The starting design is an antibody Fv modelled against a bacterial peroxiredoxin of the Ohr subfamily. Its poses, and every verdict on binding here, come from structure prediction rather than experiment.

Target sequence: MSDSLYTASVSVTHGRGGTARSDDGKLDVTLAPPAALGGDGAGTNPEQLFAAGFAACYLSALGAVARRARTKLPELSATSHVDLRRADDGGFELAVDIVVTVPADSVGQVRPLLAEAEKTCPYSRATRGNINVSIDVRGS

Starting design: VH: EVQLVESGGGLVKPGGSLKLSCTASGFTLSEYAMSWVRQTPEKRLEWVAFIYRIGGSTYYPDTVKGRFTISRDNAENTLYLQMSSLKSEDTAIYYCARDWKKALKYWGLGTTLTVSS VL: DIQMTQSPSSLSASLGGRVTITCKASQDINGYLAWYQHKPGKGPRLLIHYADRLQPGIPSRFSGSGSGRDYSFSISNLEPEDVATYYCLQGFEDLSFGAGTKLELK

The two are predicted to dock like this:
């Protein structure tokens, strides 16, 4: 049986044109539609928040997988691209591309770990089989 | 309506080269990961090339690595497969396909490559 | 690379009957298994993704199941249009197809 380890609580007002604030104050942001969606871009948006969470979660999972495989990770970073799309049924859905950047000579070392990290990342598990999620590694 | 149309197949001698094309309509090709898949005369399906959406990294199985190159032309909405050092084992019907949730949902009708003396 | 072992290589069954095809992966593929129908002169048709999710427009007599390394695909109430070759595909790490199953009617 699983136990709850942590609960984050965030209050949101007025949707994409309001605020998002956590109970502990650690998340406290203004929300605004980006210019591409007709807004003034004066705040963050659900797609950026999802992208940040997913990239952070994925990198943490990658680190854990590497430790279990006794592989020393090179210096790395990740960019998460979250695309807001029209789904086949006419509704909206997300697609995610995560690009992990490593030194060019380390790509072969890291690439085999990507799929295993995807098995354990909570964001990957939450989206599994439901949306496009693509993870790549590239040399700098 | 999503459509993929392959072209450029033909008869080539061993050691030769050929470039296949796949023209997309109904979507912007550069916004999706794409694959080339071939069907051998033995009716096996084999993945032979993949290109990511973001940044365009490419991947190949060992059987074709170094001989095949996947690329795309965003202005022409066209995917390519450049094949060189062709072998008789490369004889197949070649399909382009669009990635969808770690499967391939949209496929073309295929173009045939025959590698023969 | 992940290898897919598909069984059987061919089947012959009667109209209205039921057939089952299996695919076994060389490692856990996290549910990323798709099933395709392929007829000559056409591109493969996606029937099922993520082991058991039927594509829109595919009749409910097609079904899939499985997890981990072991996956199954079934057709019930067989019709003449079901004559085809069927393939599994794993999409978890690179792409690998099963060897295919040719289905014929008696």
């Amino acid at each position: 049986m699983s136990d709850s380890l942590y609960t984050a609580s965030v209050s949101v007002t007025h949707g994409r044109g309001g605020t998002a604030r956590s109970d502990d104050g650690k998340l406290d942001v203004t929300l605004a539609p980006p210019a591409a969606l007709g807004g003034d871009g004066a705040g963050t948006n659900p797609e950026q928040l999802f992208a940040a969470g997913f990239a952070a979660c994925y990198l943490s999972a990658l680190g854990a997988v590497a430790r279990r495989a006794r592989t020393k990770l090179p210096e790395l970073s990740a960019t998460s691209h979250v695309d807001l799309r029209r789904a086949d049924d006419g509704g909206f859905e997300l697609a995610v591309d995560i690009v992990v950047t490593v030194p060019a000579d380390s790509v072969g070392q890291v690439r085999p770990l990507l799929a295993e990290a995807e098995k354990t990342c909570p964001y990957s598990r939450a989206t599994r089989g439901n949306i496009n999620v693509s993870i790549d590694v590239r040399g700098s | 309506e999503v459509q993929l149309v392959e072209s450029g197949g033909g008869l080539v001698k061993p050691g030769g080269s050929l470039k296949l094309s796949c023209t997309a309509s109904g979507f912007t090709l550069s916004e999706y990961a794409m694959s080339w898949v071939r069907q051998t005369p033995e009716k096996r399906l084999e993945w032979v090339a993949f290109i990511y959406r973001i940044g365009g990294s490419t991947y190949y199985p060992d059987t074709v690595k170094g001989r095949f190159t996947i690329s795309r032309d965003n202005a022409e909405n066209t995917l390519y497969l450049q094949m060189s050092s062709l072998k008789s084992e490369d004889t197949a019907i070649y399909y382009c396909a669009r990635d969808w949730k770690k499967a391939l949902k949209y496929w073309g009708l295929g173009t045939t490559l025959t590698v023969s003396s | 690379d992940i290898q897919m072992t598909q069984s059987p290589s061919s089947l012959s069954a009667s109209l209205g009957g039921r057939v089952t095809i299996t695919c076994k992966a060389s490692q856990d593929i996290n549910g990323y298994l798709a099933w395709y129908q392929h007829k000559p002169g056409k591109g493969p048709r996606l029937l099922i993704h993520y082991a058991d999710r039927l594509q829109p427009g595919i009749p409910s007599r097609f079904s899939g199941s499985g997890s981990g390394r072991d996956y199954s695909f079934s057709i019930s109430n067989l019709e003449p249009e079901d004559v085809a070759t069927y393939y599994c595909l794993q999409g978890f790490e690179d792409l690998s197809f099963g060897a295919g199953t040719k289905l014929e009617l008696k």

Numbering runs sequentially along each chain, not by an antibody scheme. Binder residues carry HC (heavy chain) or LC (light chain), and unlabelled residues are the target's.

CDR-H2 lies across the target's strands, with HC Y52 along S134, I135 and D136, and HC I54 against H81, D97 and V99. CDR-H3 offers lysines to the acidic D88, E93 and E118. The light chain covers a helical face bearing R111, A115 and K119, and the loop at R128 and G129.

The first mutant, HC Y59→L + LC E93→D, yields a binder predicted to be tighter. In CDR-H2, the leucine keeps the tyrosine's contact with R111 but gives up D136, hydrogen bond included. In CDR-L3, the shorter acid still rests on A115. HC I54 also loses touch with V99, so the contacts offer no clear reason for the gain. Both mutations are carried forward.

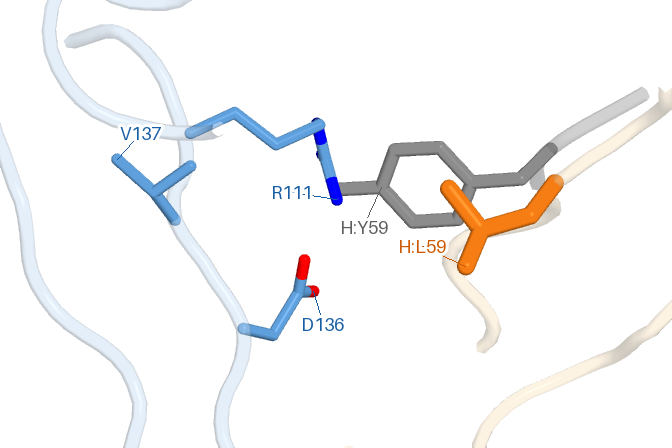
HC Y59→L beside the target's R111, D136 and V137, with the old side chain gray, the new one orange and target residues blue. The close-ups each come from a single predicted structure, whose polar contacts are dashed; the text follows the consensus of the predictions, so the two can differ.

For LC Y50→V, predicted affinity improves again, and the valine joins the best design so far. The CDR-L2 tyrosine lies against R128 and G129, whereas valine only grazes them. Its neighbours adjust: HC K101 reaches G129, LC N30 bonds to R128 through backbone instead of side chain, and LC Y32 loses its bond to G129. Less bulk may let the binder settle more comfortably around this loop.

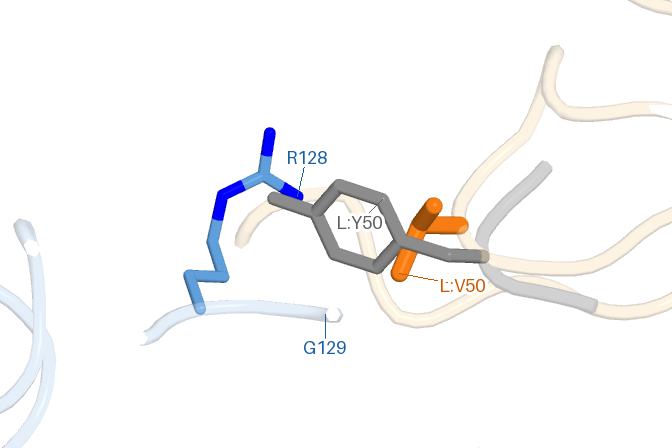
LC Y50→V beside the target's R128 and G129.

Modelled binding for HC G55→L is level with the best design so far, so the glycine stays. Leucine turns a glancing CDR-H2 contact with R138 into real packing, and HC I54 regains V99. There seems to be room for a side chain here, but little reward for it.

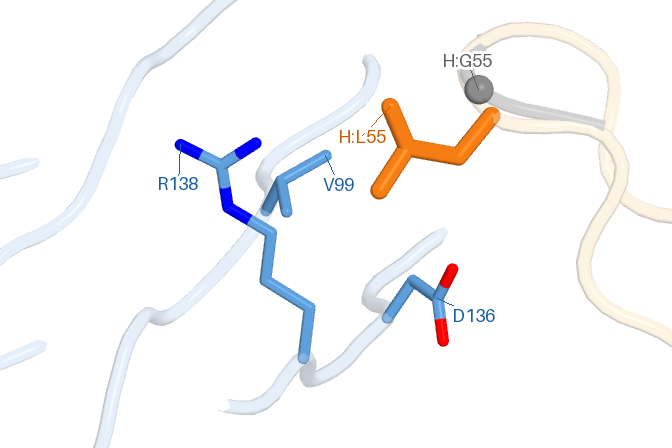
HC G55→L near the target's V99, D136 and R138.

With HC Y32→G + LC N30→D, the target is expected to be held about as tightly, and neither mutation is kept. The CDR-L1 aspartate preserves the asparagine's contacts with K119 and R128 and adds a salt bridge to R128. In CDR-H1, however, glycine abandons the tyrosine's packing against R85, and HC R98 now sits near that like charge. A gain and a loss may cancel, or both may matter little.

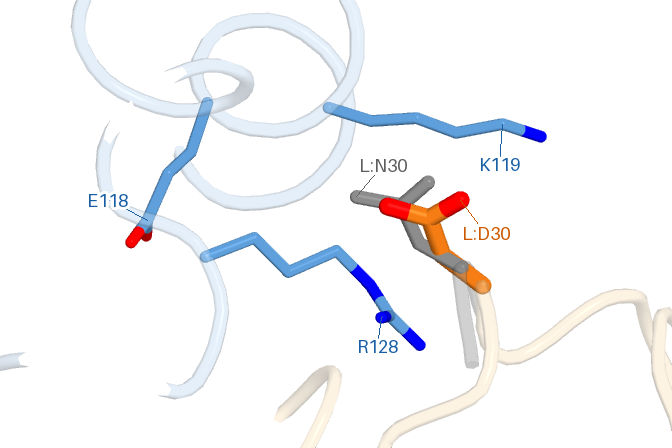
LC N30→D among the target's E118, K119 and R128.

LC G91→A + LC F92→Y weakens predicted affinity and is set aside. In CDR-L3, LC 91 has no lasting target contact as either residue. The tyrosine covers A115 and K119 as phenylalanine does and adds a hydrogen bond to E116. Other contacts appear too, although LC D28 loses its backbone bond to K119. The added methyl might disturb a loop shape that glycine allows, but this pair cannot establish that.

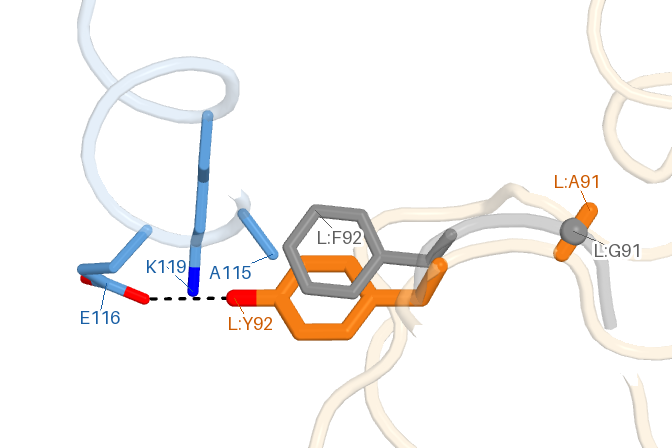
LC G91→A + LC F92→Y near the target's A115, E116 and K119.

In the presence of HC D99→H + LC Y32→F, computed binding is diminished, and both are dropped. The CDR-H3 aspartate only brushes N132, and histidine makes no lasting contact. In CDR-L1, phenylalanine retains the ring contact with R128. The damage may be indirect, since HC Y52 slips off S134, HC K101 off G129, and LC D28 loses its backbone bond to K119.

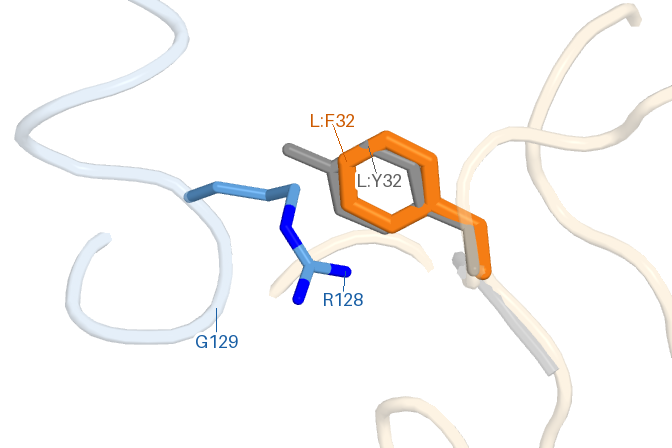
LC Y32→F beside the target's R128 and G129.

HC Y52→N + HC D99→G gives a binder predicted to be far looser, and is rejected. The tyrosine spans S134 to D136 and hydrogen-bonds to the I135 backbone, while asparagine manages only a bond to S134. Losing that broad cover of the strand is the likeliest cause. Still, although glycine brushes N132 just as HC D99 does, both mutants replacing this aspartate fare worse, so it may help shape CDR-H3.

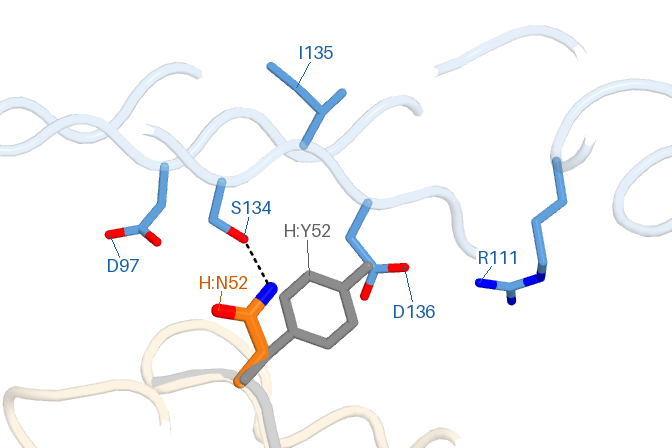
HC Y52→N with the target's D97, R111, S134, I135 and D136.

Predicted affinity for LC G31→V + LC D93→M is lower, so the best design so far stands. Valine presses on R128, which the CDR-L1 glycine hardly reaches, and methionine rests on A115 as aspartate does. The light chain gains contacts around R128 and G129, but HC K102 loses its bond to the V133 backbone and HC R53 its packing with D97. Added bulk on one side may pull the other out of place.

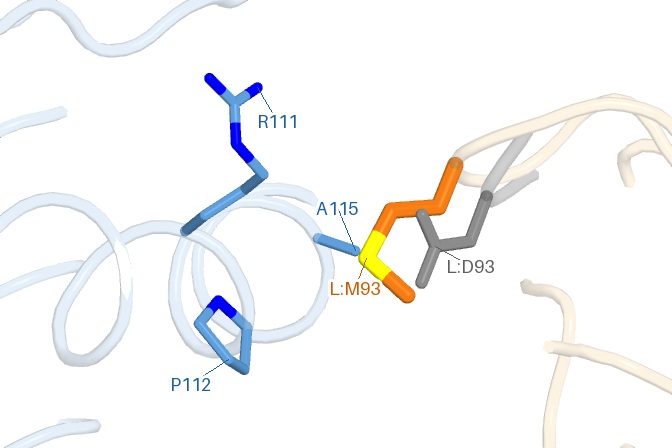
LC D93→M near the target's R111, P112 and A115.

For HC A33→N + HC K102→R, the modelled result is a gain in binding, and both are carried forward. In CDR-H1, asparagine hydrogen-bonds to S134, where alanine has no lasting contact. In CDR-H3, arginine keeps the lysine's salt bridge to E118 and bond to the V133 backbone, and its broad guanidinium group may suit that double role. HC R53 also gains a salt bridge to D83, and LC V50 closes onto G129. The credit cannot be divided between the mutations.

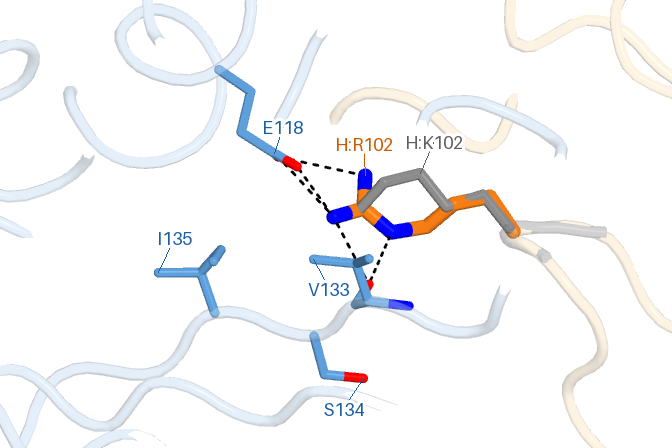
HC K102→R with the target's E118, V133, S134 and I135.

Should HC G55→L + LC F92→Y be adopted, the predicted hold on the target would be about the same, so neither is kept. Leucine now reaches V99 as well as R138, and tyrosine adds hydrogen bonds to E116 while still covering A115 and K119. Against that, HC Y52 loses S134 and HC S57 its bond to R138. Since the tyrosine is tolerated here, suspicion for the earlier loss shifts toward LC G91→A, though the background differs.

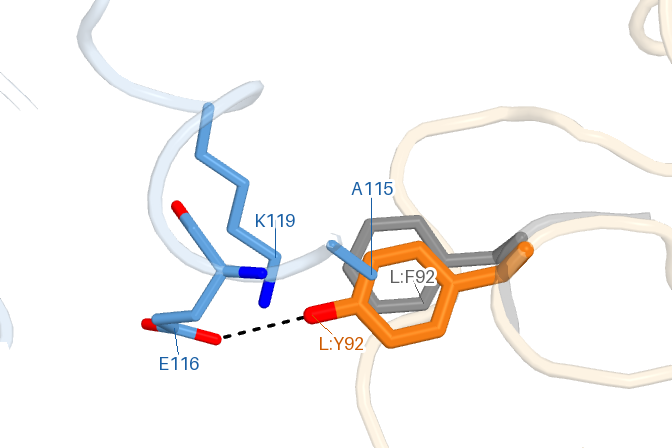
LC F92→Y beside the target's A115, E116 and K119.

HC I54→N + LC F92→L reduces predicted affinity and is not kept. Isoleucine lies against H81 and D97 with a backbone bond to R138, whereas the polar asparagine only skims D97 and R138. Leucine still covers A115 and K119, but nearby LC D28 loses its packing and salt bridge with K119. Both mutations plausibly give up useful fit, which new hydrogen bonds elsewhere do not repay.

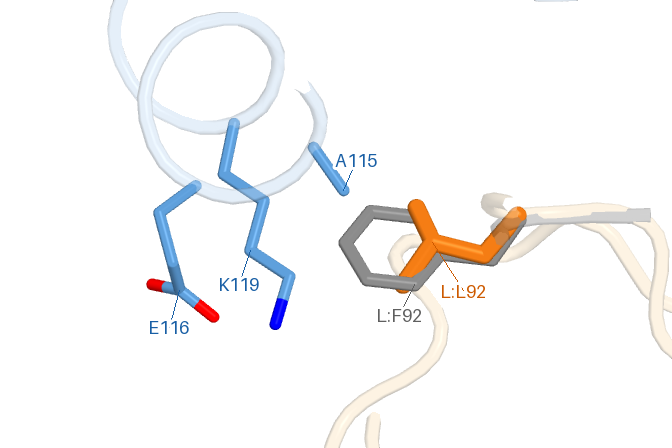
LC F92→L beside the target's A115, E116 and K119.

With HC N33→A + LC D28→P in place, computed binding is greatly diminished, and the pair is discarded. Returning to alanine removes the hydrogen bond to S134. In CDR-L1, the aspartate holds K119 through packing, a salt bridge and a backbone bond, all of which vanish with proline, an uncharged residue that constrains the backbone. Stripping polar anchors from both chains probably explains the size of the drop.

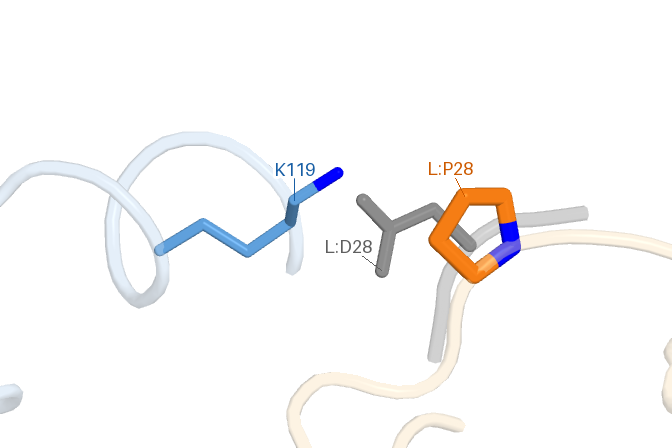
LC D28→P near the target's K119.

HC I54→L + HC L59→Y yields a weaker predicted binder and is also left behind. Leucine reproduces the isoleucine's contacts with H81, D97 and R138. The restored tyrosine lies against R111, which HC L59 by now only grazes, and recovers its bond to D136, while HC R53 loses its salt bridge to D83. As in the first mutant, the design with leucine at HC 59 fares better, but a second mutation again clouds the comparison.

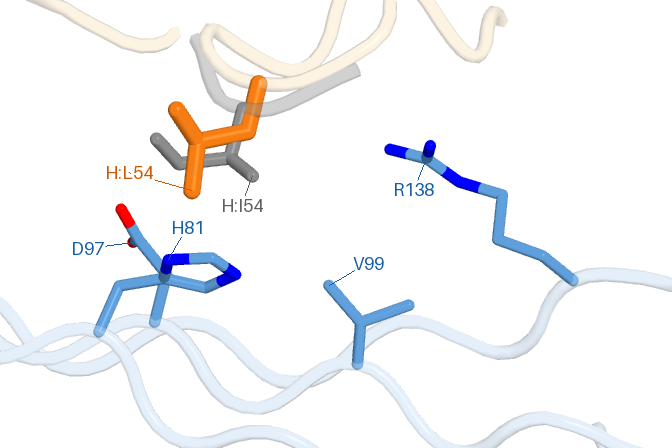
HC I54→L among the target's H81, D97, V99 and R138.

For HC I54→T + HC Y106→R, predicted affinity falls, and neither is retained. Threonine hydrogen-bonds to R138 but loses the packing against H81 and D97, and HC S57 lets go of R138. In CDR-H3, the tyrosine's hydrogen bond to D88 disappears, and arginine finds no lasting partner despite its complementary charge. An opposite charge presumably helps only if it is positioned to pair.

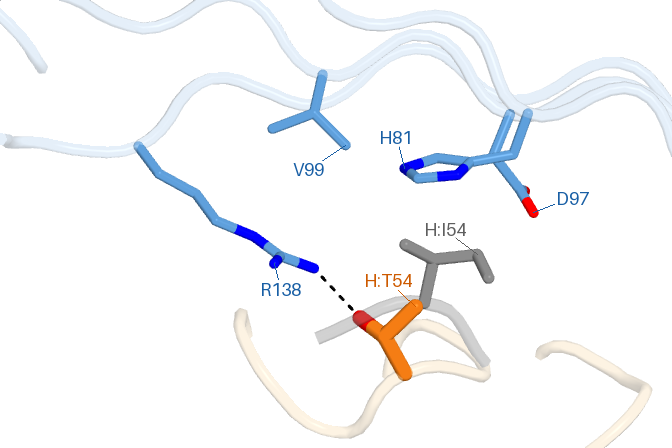
HC I54→T among the target's H81, D97, V99 and R138.

The best design overall carries HC A33→N + HC Y59→L + HC K102→R + LC Y50→V + LC E93→D. It is predicted to bind far better than the start, with a confidently modelled interface.

Final design: VH: EVQLVESGGGLVKPGGSLKLSCTASGFTLSEYNMSWVRQTPEKRLEWVAFIYRIGGSTLYPDTVKGRFTISRDNAENTLYLQMSSLKSEDTAIYYCARDWKRALKYWGLGTTLTVSS VL: DIQMTQSPSSLSASLGGRVTITCKASQDINGYLAWYQHKPGKGPRLLIHVADRLQPGIPSRFSGSGSGRDYSFSISNLEPEDVATYYCLQGFDDLSFGAGTKLELK

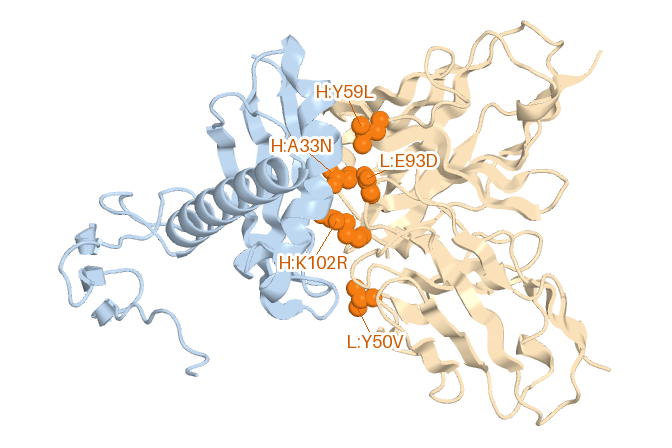
The whole final complex, with the target pale blue, the binder pale orange and side chains that differ from the start as orange spheres.

On the target's strands, the predictions favor a large aromatic at HC 52 along S134 to D136, a hydrogen-bonding asparagine at HC 33 for S134, and isoleucine at HC 54 against H81 and D97. Every replacement of that isoleucine accompanies a loss, though always with a second mutation. The favored charges complement the surface: HC R53 meets D83 and D97, HC R102 meets E118, HC K105 shares D88 with the hydrogen-bonding HC Y106, and LC D28 meets K119. An aromatic at LC 92 suits A115 and K119.

Smaller hydrophobic residues are preferred at LC 50, beside G129, and more tentatively at HC 59. The predictions argue against shrinking HC Y52 or putting proline at LC 28, and suggest caution in replacing HC D99 or the glycines at LC 31 and LC 91. Extra contacts alone, as with leucine at HC 55, bring no predicted gain in binding.